# Two helices on a hydrolase: a walk through one binder interface

## The site and the starting contacts

The target is an HAD-IA family hydrolase from Comamonadaceae, a member of a large enzyme superfamily that includes many phosphatases. The binder is a small three-helix protein.

Target sequence: MGHRRSAVVGEAVAPPARPRALLFDLGNVVVDVDVGRSLQAWAAHSRLPAAALQARFAVDAAYCRHETGALDAAGWFEYLRGHLELEGDDARIRDGWNALLLAEIAETTTLIDRVRTAVPCHALSNTNVTHVAAIEERFPGLLPRFARVFVSHEIGHRKPAPEAFAHVLQSLDLPAHEVLFFDDLPENCEAAQALGLQAVLVRQPADVREALEARGLL

Starting binder sequence: SEERERYIRLRDELWRVYKEVPRRRIERGEETEAVRLASEFFLMMAKTPEDAEAYIRELEALL

The predicted pose of the binder on its target:
Amino acid sequence: MGHRRSAVVGEAVAPPARPRALLFDLGNVVVDVDVGRSLQAWAAHSRLPAAALQARFAVDAAYCRHETGALDAAGWFEYLRGHLELEGDDARIRDGWNALLLAEIAETTTLIDRVRTAVPCHALSNTNVTHVAAIEERFPGLLPRFARVFVSHEIGHRKPAPEAFAHVLQSLDLPAHEVLFFDDLPENCEAAQALGLQAVLVRQPADVREALEARGLL
Amino acid sequence: SEERERYIRLRDELWRVYKEVPRRRIERGEETEAVRLASEFFLMMAKTPEDAEAYIRELEALL
């Protein structure tokens, strides 16, 4: 929207190209997530207070290895146990990890239900085997909305790596400009755009609706 | 609402800082992978305006 401009004044702006596929991030686009809930749940079983857990927890090498499938669930829980000084078995640590999953973002899932009758909707998520299982259990209607669900731990690459997007384009057999990508993280949107995908930064569900309307899909 | 607008504004600022800090450290020849990964974490953790303000300060302290 930067260089845009009143829609009615001066230079005409070409409407965005109509995509042949929609590609959605999951976290904070389709499902509300809050890592703070995991930190809070874990603090009940740590010698460290929640603030200290927050100071230690990061998207670090172990986190990224877990999201790319290079570190399995047992290894991830053992890492968390040591790194956050957590007490308890893997099931307790897993339950804390899953606490970040809050609720479906109903306004967006409603939009997906409307549009998916006309254009296929797919997902591309930086995630892990534990969260996918929890999503399937807690939100059993969520993933079935998508024709394809691409997950980083199976692909072996996480966004914003270009390989994650290239995998999707190859699997869908579509040129980049025919795919419209939705993500709440600016770096992921920029990476998609650099490969030629259309991309929308999602700050709220209205951003999804407006992008779909601008393309004649609603 | 004023609170929602403030959150969006601060999240946009957090995004600006998140891009800028690793870039400046790279320009100085400093190790930035951990900073870049931590910056993504701050964007993920920023659920309130107060979160965003705190994370902006943490990121700026890395300059």

Every structure and every outcome described here is computed, not measured at the bench.

The target site mixes greasy and charged surface. Val35, Phe57, Ala58, Val59, Leu185 and Pro186 offer hydrophobic contact. Asp32, Asp34, Asp184, Glu187 and Glu190 are acidic, while Arg158 and Arg203 are basic. In the starting model, binder helix 1 runs along the Asp184 to Arg203 side, with Trp15 on target Pro186 and Glu190. Helix 2 lays Leu37, Phe41, Leu43, Met44 and Met45 against the greasy patch, and Lys47, in the loop that follows, reaches target Asn28, Asp32, Val33 and Asp34.

## The Arg203 corner and the loop lysine

Incorporating R4I + R36G + M44L is predicted to reduce affinity, so the starting design remains the working design. Binder Arg4 hydrogen-bonds to the backbone of target Arg203, Arg36 only grazes Glu187, and Met44 packs against Leu185. The variant yields no pose reliable enough to show its new contacts. One plausible cost is at position 4, where isoleucine's side chain cannot hydrogen-bond.

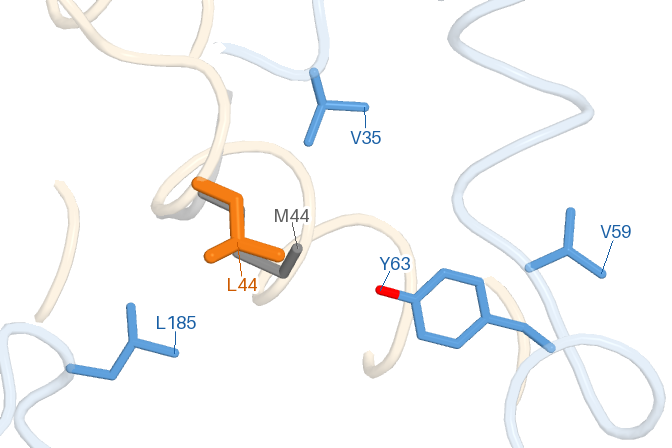
M44L on the binder, with the old side chain in gray, the new one in orange, and target Val35, Val59, Tyr63 and Leu185 in blue. In every panel, a dashed line is a polar contact in that particular model; only those that persist from model to model count as bonds in the text.

Change: Y18H + K47R. Predicted effect on the binder's hold on the target: much looser. The working design stays put. Tyr18 hydrogen-bonds to and packs against target Glu187; Lys47 forms a salt bridge with Asp32, hydrogen-bonds to Asn28 and to the backbone of Val33, and lies against Asp34. The replacements cannot be placed with confidence. Arginine keeps the positive charge, so charge alone probably does not explain the loss; its bulkier head may fit less well.

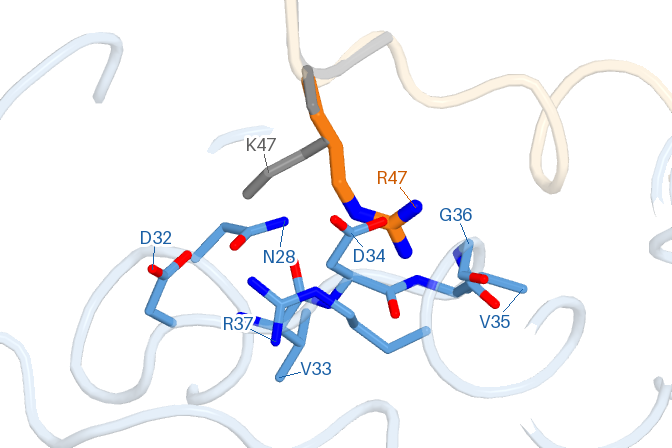
K47R laid onto the earlier design's pose, near target Asn28, Asp32, Val33 and Asp34.

The R4Q + R11N variant, set against the running best, is predicted to be a much weaker binder of the target, and it is set aside. Arg4 holds the backbone of target Arg203, while Arg11 forms a salt bridge with Asp184 and hydrogen-bonds to its backbone. The new contacts are unresolved. Asparagine is neutral, so losing the charge pairing with Asp184 is a likely part of the cost.

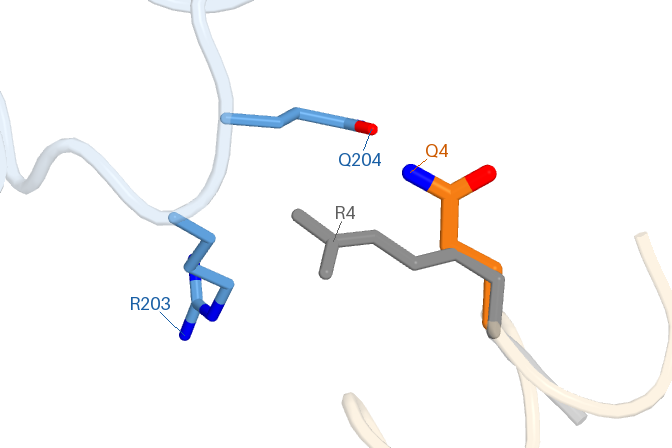
R4Q laid onto the earlier design's pose, beside target Arg203 and Gln204.

## Across both helices

Incorporating I8E + K19Q + M44N is predicted to reduce affinity severely, and the working design is unchanged. Before the edits, Ile8 packs on target Arg203, Lys19 forms a salt bridge with Glu190, and Met44 covers Leu185. Where the new side chains settle is unclear. Glutamine has no charge to pair with Glu190, which may contribute.

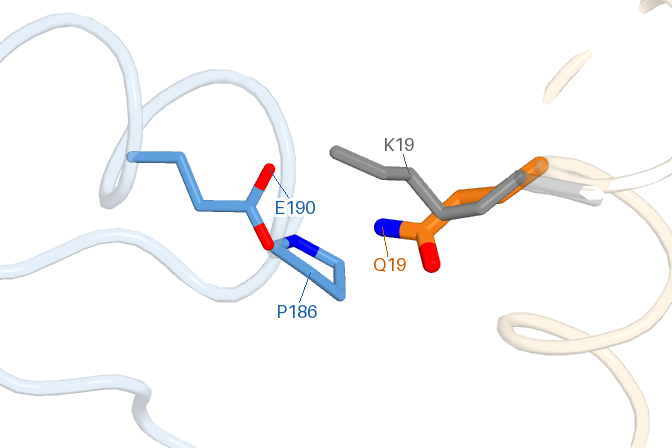
K19Q laid onto the earlier design's pose, facing target Pro186 and Glu190.

Change: W15N + L37F + K47Y. Predicted effect on the binder's hold on the target: far looser, so none of these edits is kept. Trp15 covers target Pro186 and Glu190, Leu37 sits against Val59 and Asp60, and Lys47 makes its polar contacts around Asn28 to Asp34. The model gives no dependable view of the replacements. Asparagine is small and polar, and probably cannot replace tryptophan's broad cover.

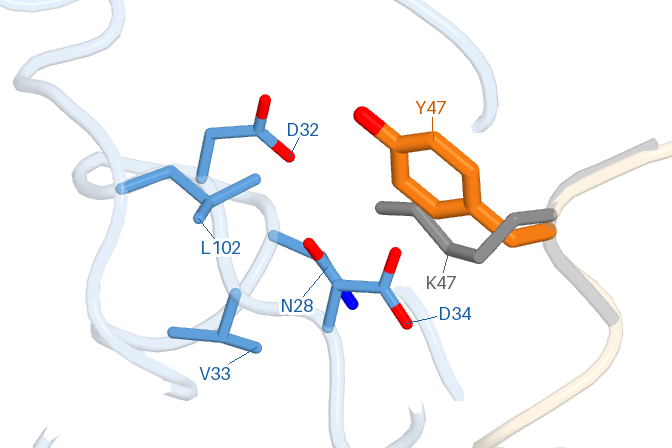
K47Y laid onto the earlier design's pose, near target Asn28, Asp32, Val33 and Asp34.

The D12W + E40L + M44F variant, set against the running best, is predicted to be a far weaker binder of the target; the working design carries on as it was. Asp12 pairs with target Arg203 and Glu40 with Arg158, both through salt bridges, while Met44 packs on Leu185. The altered contacts cannot be read. Tryptophan and leucine are uncharged, so both arginines probably lose their partners.

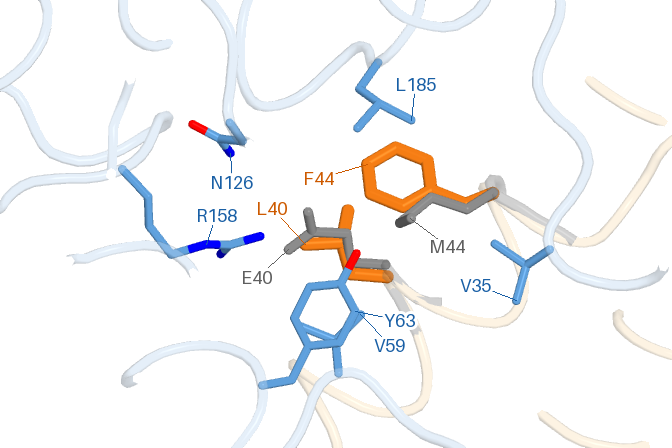
M44F and E40L laid onto the earlier design's pose, with target Val59, Arg158 and Leu185 among the neighbors.

## The Phe57 patch and the charged flanks

Incorporating F41Y + L43F is predicted to reduce affinity by a wide margin, and neither edit is carried forward. Phe41 packs on target Phe57, Ala58 and Val59, and Leu43 on Leu185. No firm contacts can be assigned to the new pair. Phenylalanine is larger than leucine, so crowding at position 43 is one possibility.

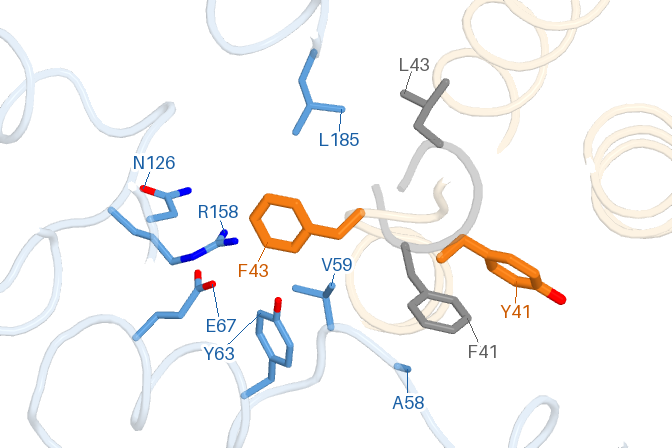
F41Y and L43F laid onto the earlier design's pose, near target Ala58, Val59 and Leu185.

Change: K19M + F41L + M45I. Predicted effect on the binder's hold on the target: much looser. The working design stands. Lys19 pairs with target Glu190, Phe41 covers Phe57, Ala58 and Val59, and Met45 touches Val35 and Gln54. The variant's own contacts remain uncertain. Leucine has no aromatic ring, which may leave the Phe57 patch less well covered.

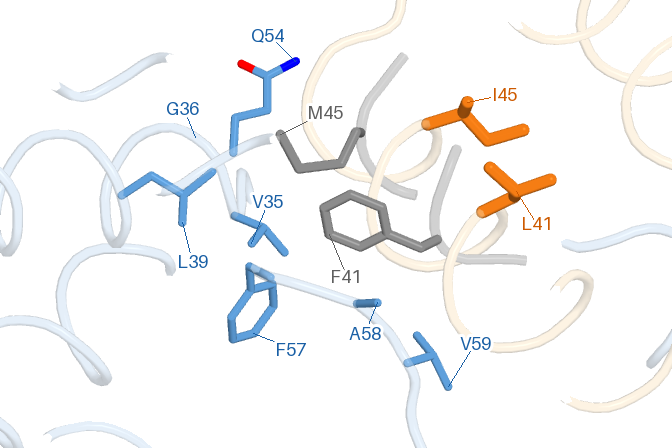
F41L and M45I laid onto the earlier design's pose, near target Val35, Gln54, Phe57, Ala58 and Val59.

The D12E + K19I + E40R variant, set against the running best, is predicted to be a weaker binder of the target, and it is not adopted. Asp12, Lys19 and Glu40 form salt bridges with target Arg203, Glu190 and Arg158, in that order. The new arrangement is not reliably modelled. D12E preserves charge, but E40R points a positive side chain toward the positive Arg158, so repulsion is a reasonable suspicion.

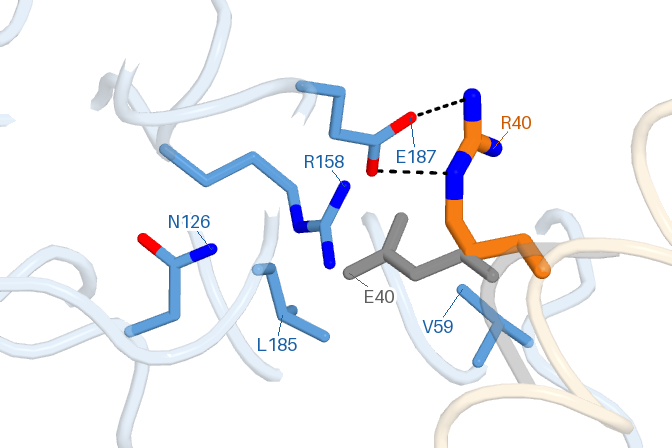
E40R on the binder, near target Val59, Arg158, Leu185 and Glu187.

Incorporating P22K + A38Q + F41Y is predicted to boost affinity greatly, and the variant becomes the working design. Pro22 and Ala38 have no steady target contact; Lys22 now brushes Glu187, while Gln38 still touches nothing steadily. Tyr41 keeps the packing on Phe57, Ala58 and Val59 and adds side-chain hydrogen bonds to the backbone of Gln54 and Phe57. Arg36 packs on Pro160, despite sitting close to like-charged Arg158. Proline fits poorly within a helix, so its removal may help, but the edits are not separated.

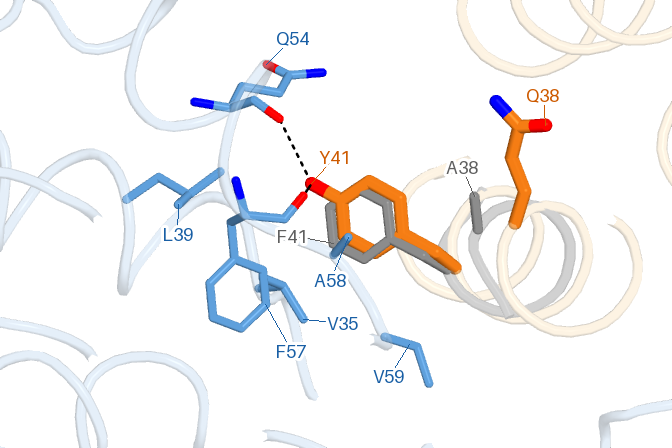
F41Y and A38Q on the binder, near target Gln54, Phe57, Ala58 and Val59.

Change: Y18L + Y41F. Predicted effect on the binder's hold on the target: tighter. This variant is the new working design, which retains Lys22 and Gln38. Tyr18 has only a marginal touch on Glu187, and Leu18 has none. Phe41 keeps the hydrophobic packing but gives up the hydrogen bonds to the backbone of Gln54 and Phe57. Trp15 also stops packing on Glu190, and Lys19 loses its salt bridge there. These contacts do not explain the gain.

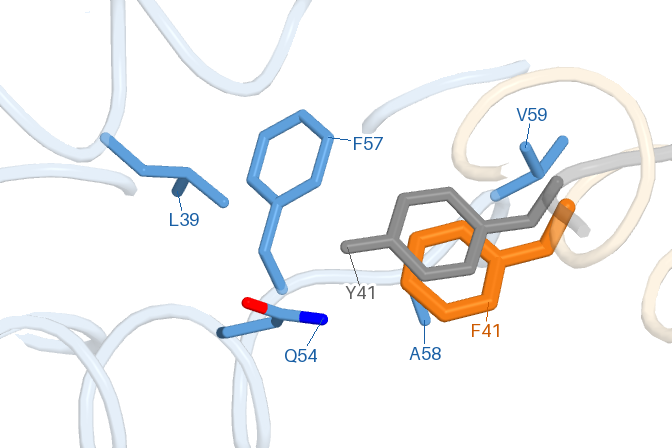
Y41F on the binder, near target Gln54, Phe57, Ala58 and Val59.

## The ends of the interface and the Val59 seam

The R4A + K22H + K47H variant, set against the running best, is predicted to be a much weaker binder of the target, so the working design holds. Arg4 now merely brushes target Gln204, and Ala4 loses even that. Lys22 has a salt bridge with Glu187; His22 has no steady contact. His47 still hydrogen-bonds to Asp32 and the backbone of Val33 and packs on Asp34, but loses Asn28 and the salt bridge to Asp32. Histidine is mostly neutral near physiological pH, so weaker pairing with the acidic residues may matter.

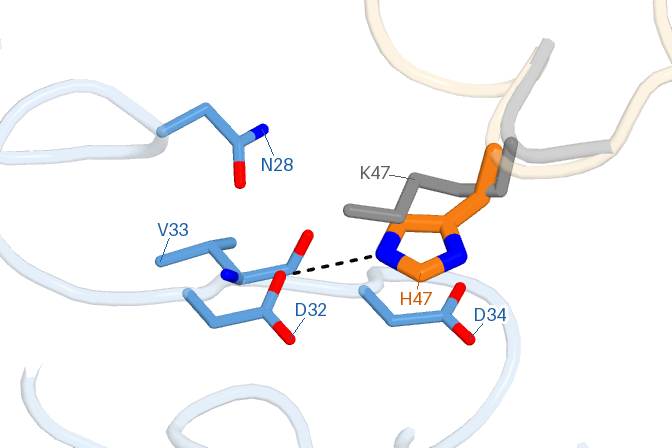
K47H on the binder, near target Asn28, Asp32, Val33 and Asp34.

Incorporating R4Q + W15F + K47R is predicted to reduce affinity strongly, and all three edits are dropped. Gln4 lightly touches target Arg203 and Gln204. Phe15 stays on Pro186 but leaves Glu187. Arg47 forms salt bridges with Asp32 and Asp34 and still reaches the backbone of Val33, yet loses Asn28. Phenylalanine's smaller ring system probably covers less surface than tryptophan's.

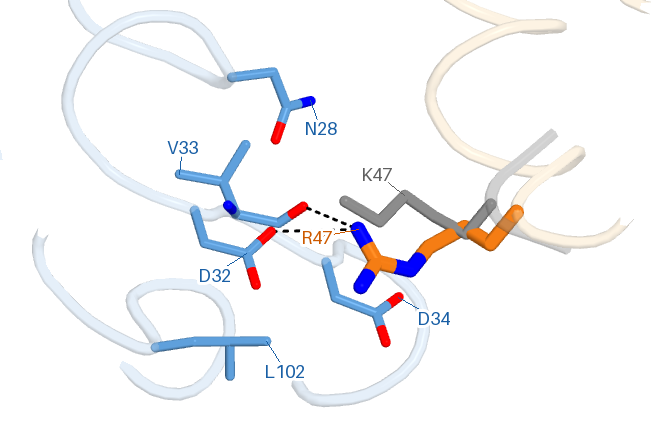
K47R on the binder, near target Asn28, Asp32, Val33 and Asp34.

Change: R4V + L37M + E40W. Predicted effect on the binder's hold on the target: far looser; the working design is retained. Val4, like Arg4, only skims Gln204. Met37 keeps Val59 but exchanges Cys64 for Asp60. Trp40 packs on Arg158, Lys159, Pro160 and Leu185 and hydrogen-bonds to Glu187, while Phe41 loses Ala58 and Val59. Trp40's new contacts come without Glu40's salt bridge to Arg158, and that missing charge may be part of the cost.

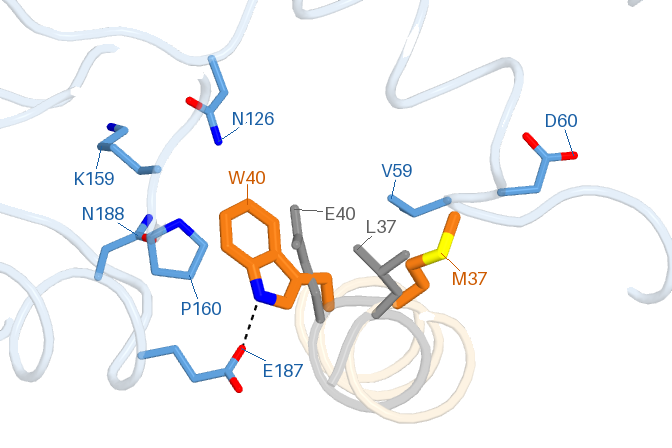
E40W and L37M on the binder, near target Val59, Asp60, Lys159, Pro160 and Glu187.

The R4K + L37Y + E40S variant, set against the running best, is predicted to be a far weaker binder of the target, and the working design does not change. Lys4 still just reaches Gln204. Leu37 packs on Val59 and Cys64, but Tyr37 has no steady contact. Ser40 makes only light contact with Val59, Leu185 and Glu187. Serine is short and uncharged, so it probably cannot replace Glu40's pairing with Arg158.

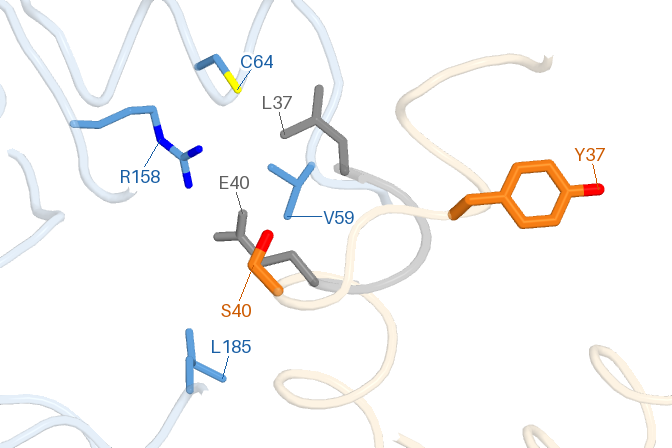
E40S and L37Y on the binder, near target Val59, Cys64, Arg158 and Leu185.

Incorporating K22Y + L37F + L43I is predicted to reduce affinity greatly, leaving the working design in place. Phe37 still packs on target Val59 and Cys64, and Ile43 still packs on Leu185. Tyr22, however, loses Lys22's salt bridge with Glu187, and Met44 leaves Val35. The loss of positive charge at position 22 may contribute, though the preserved contacts leave much unexplained.

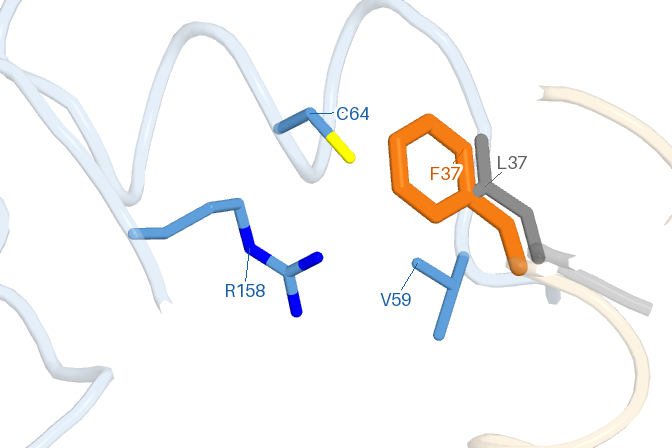
L37F on the binder, near target Val59, Cys64 and Arg158.

## Helix 1 against Glu187 and Glu190

Change: W15Y + L18Y + T32V. Predicted effect on the binder's hold on the target: tighter, and the variant becomes the working design. Tyr15 retains packing on Pro186 and Glu187, and adds both packing and a hydrogen bond to Glu190. Tyr18 hydrogen-bonds to Glu187, where Leu18 had no steady contact. Val32, like Thr32, touches nothing steadily. Lys19 regains its salt bridge with Glu190, while Lys22 loses Glu187. Tyrosine's hydroxyl probably suits this acidic surface, though T32V could also contribute.

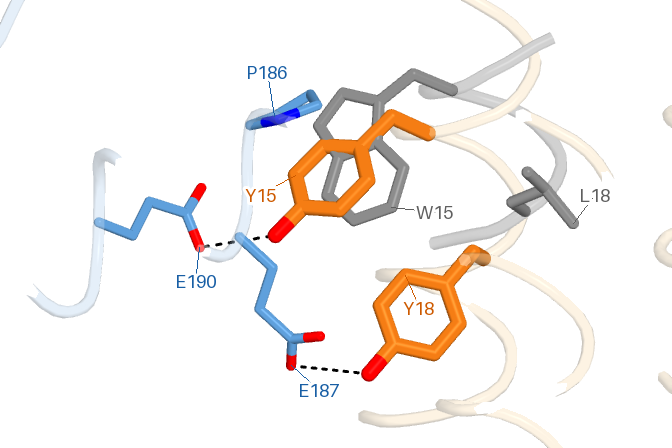
W15Y and L18Y on the binder, near target Pro186, Glu187 and Glu190.

This last variant is the overall best, and is predicted to bind far better than the starting design. It differs from the start by W15Y, P22K, T32V and A38Q; positions 18 and 41 are back to tyrosine and phenylalanine.

Final binder sequence: SEERERYIRLRDELYRVYKEVKRRRIERGEEVEAVRLQSEFFLMMAKTPEDAEAYIRELEALL

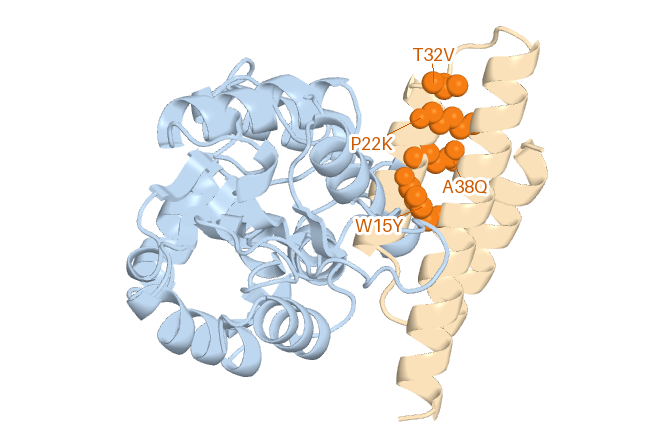
The whole final complex, with the target in pale blue, the binder in pale orange, and the side chains that differ from the start as orange spheres.

## What this target wants from a binder

The predictions favor a greasy helix 2 flanked by well-matched charges. Leu37, Phe41, Leu43, Met44 and Met45 cover the hydrophobic patch, and every replacement tried at 37, 43, 44 and 45 comes in a losing variant. Position 41 favors an aromatic: phenylalanine and tyrosine both appear in improved designs, while leucine appears only in a losing one.

On helix 1, position 15 favors an aromatic that can also hydrogen-bond to Glu190. Arg11 and Asp12 suit target Asp184 and Arg203, Lys19 suits Glu190, and on helix 2 Glu40 suits Arg158. Neutral replacements at these charged positions always accompany losses, although one design improves while Lys19's salt bridge is absent. Arg4 and Lys47 are also best left alone: even swaps between lysine and arginine there fall in losing variants. Lys47's exact role is unsettled, since the final model keeps its contacts with Val33 and Asp34 but not those with Asn28 and Asp32.

What to avoid is uncharged or like-charged side chains facing Arg158, and bulk added for contact alone, as Trp40 illustrates. Most edits arrive in groups, so these are preferences to test one at a time, not isolated effects.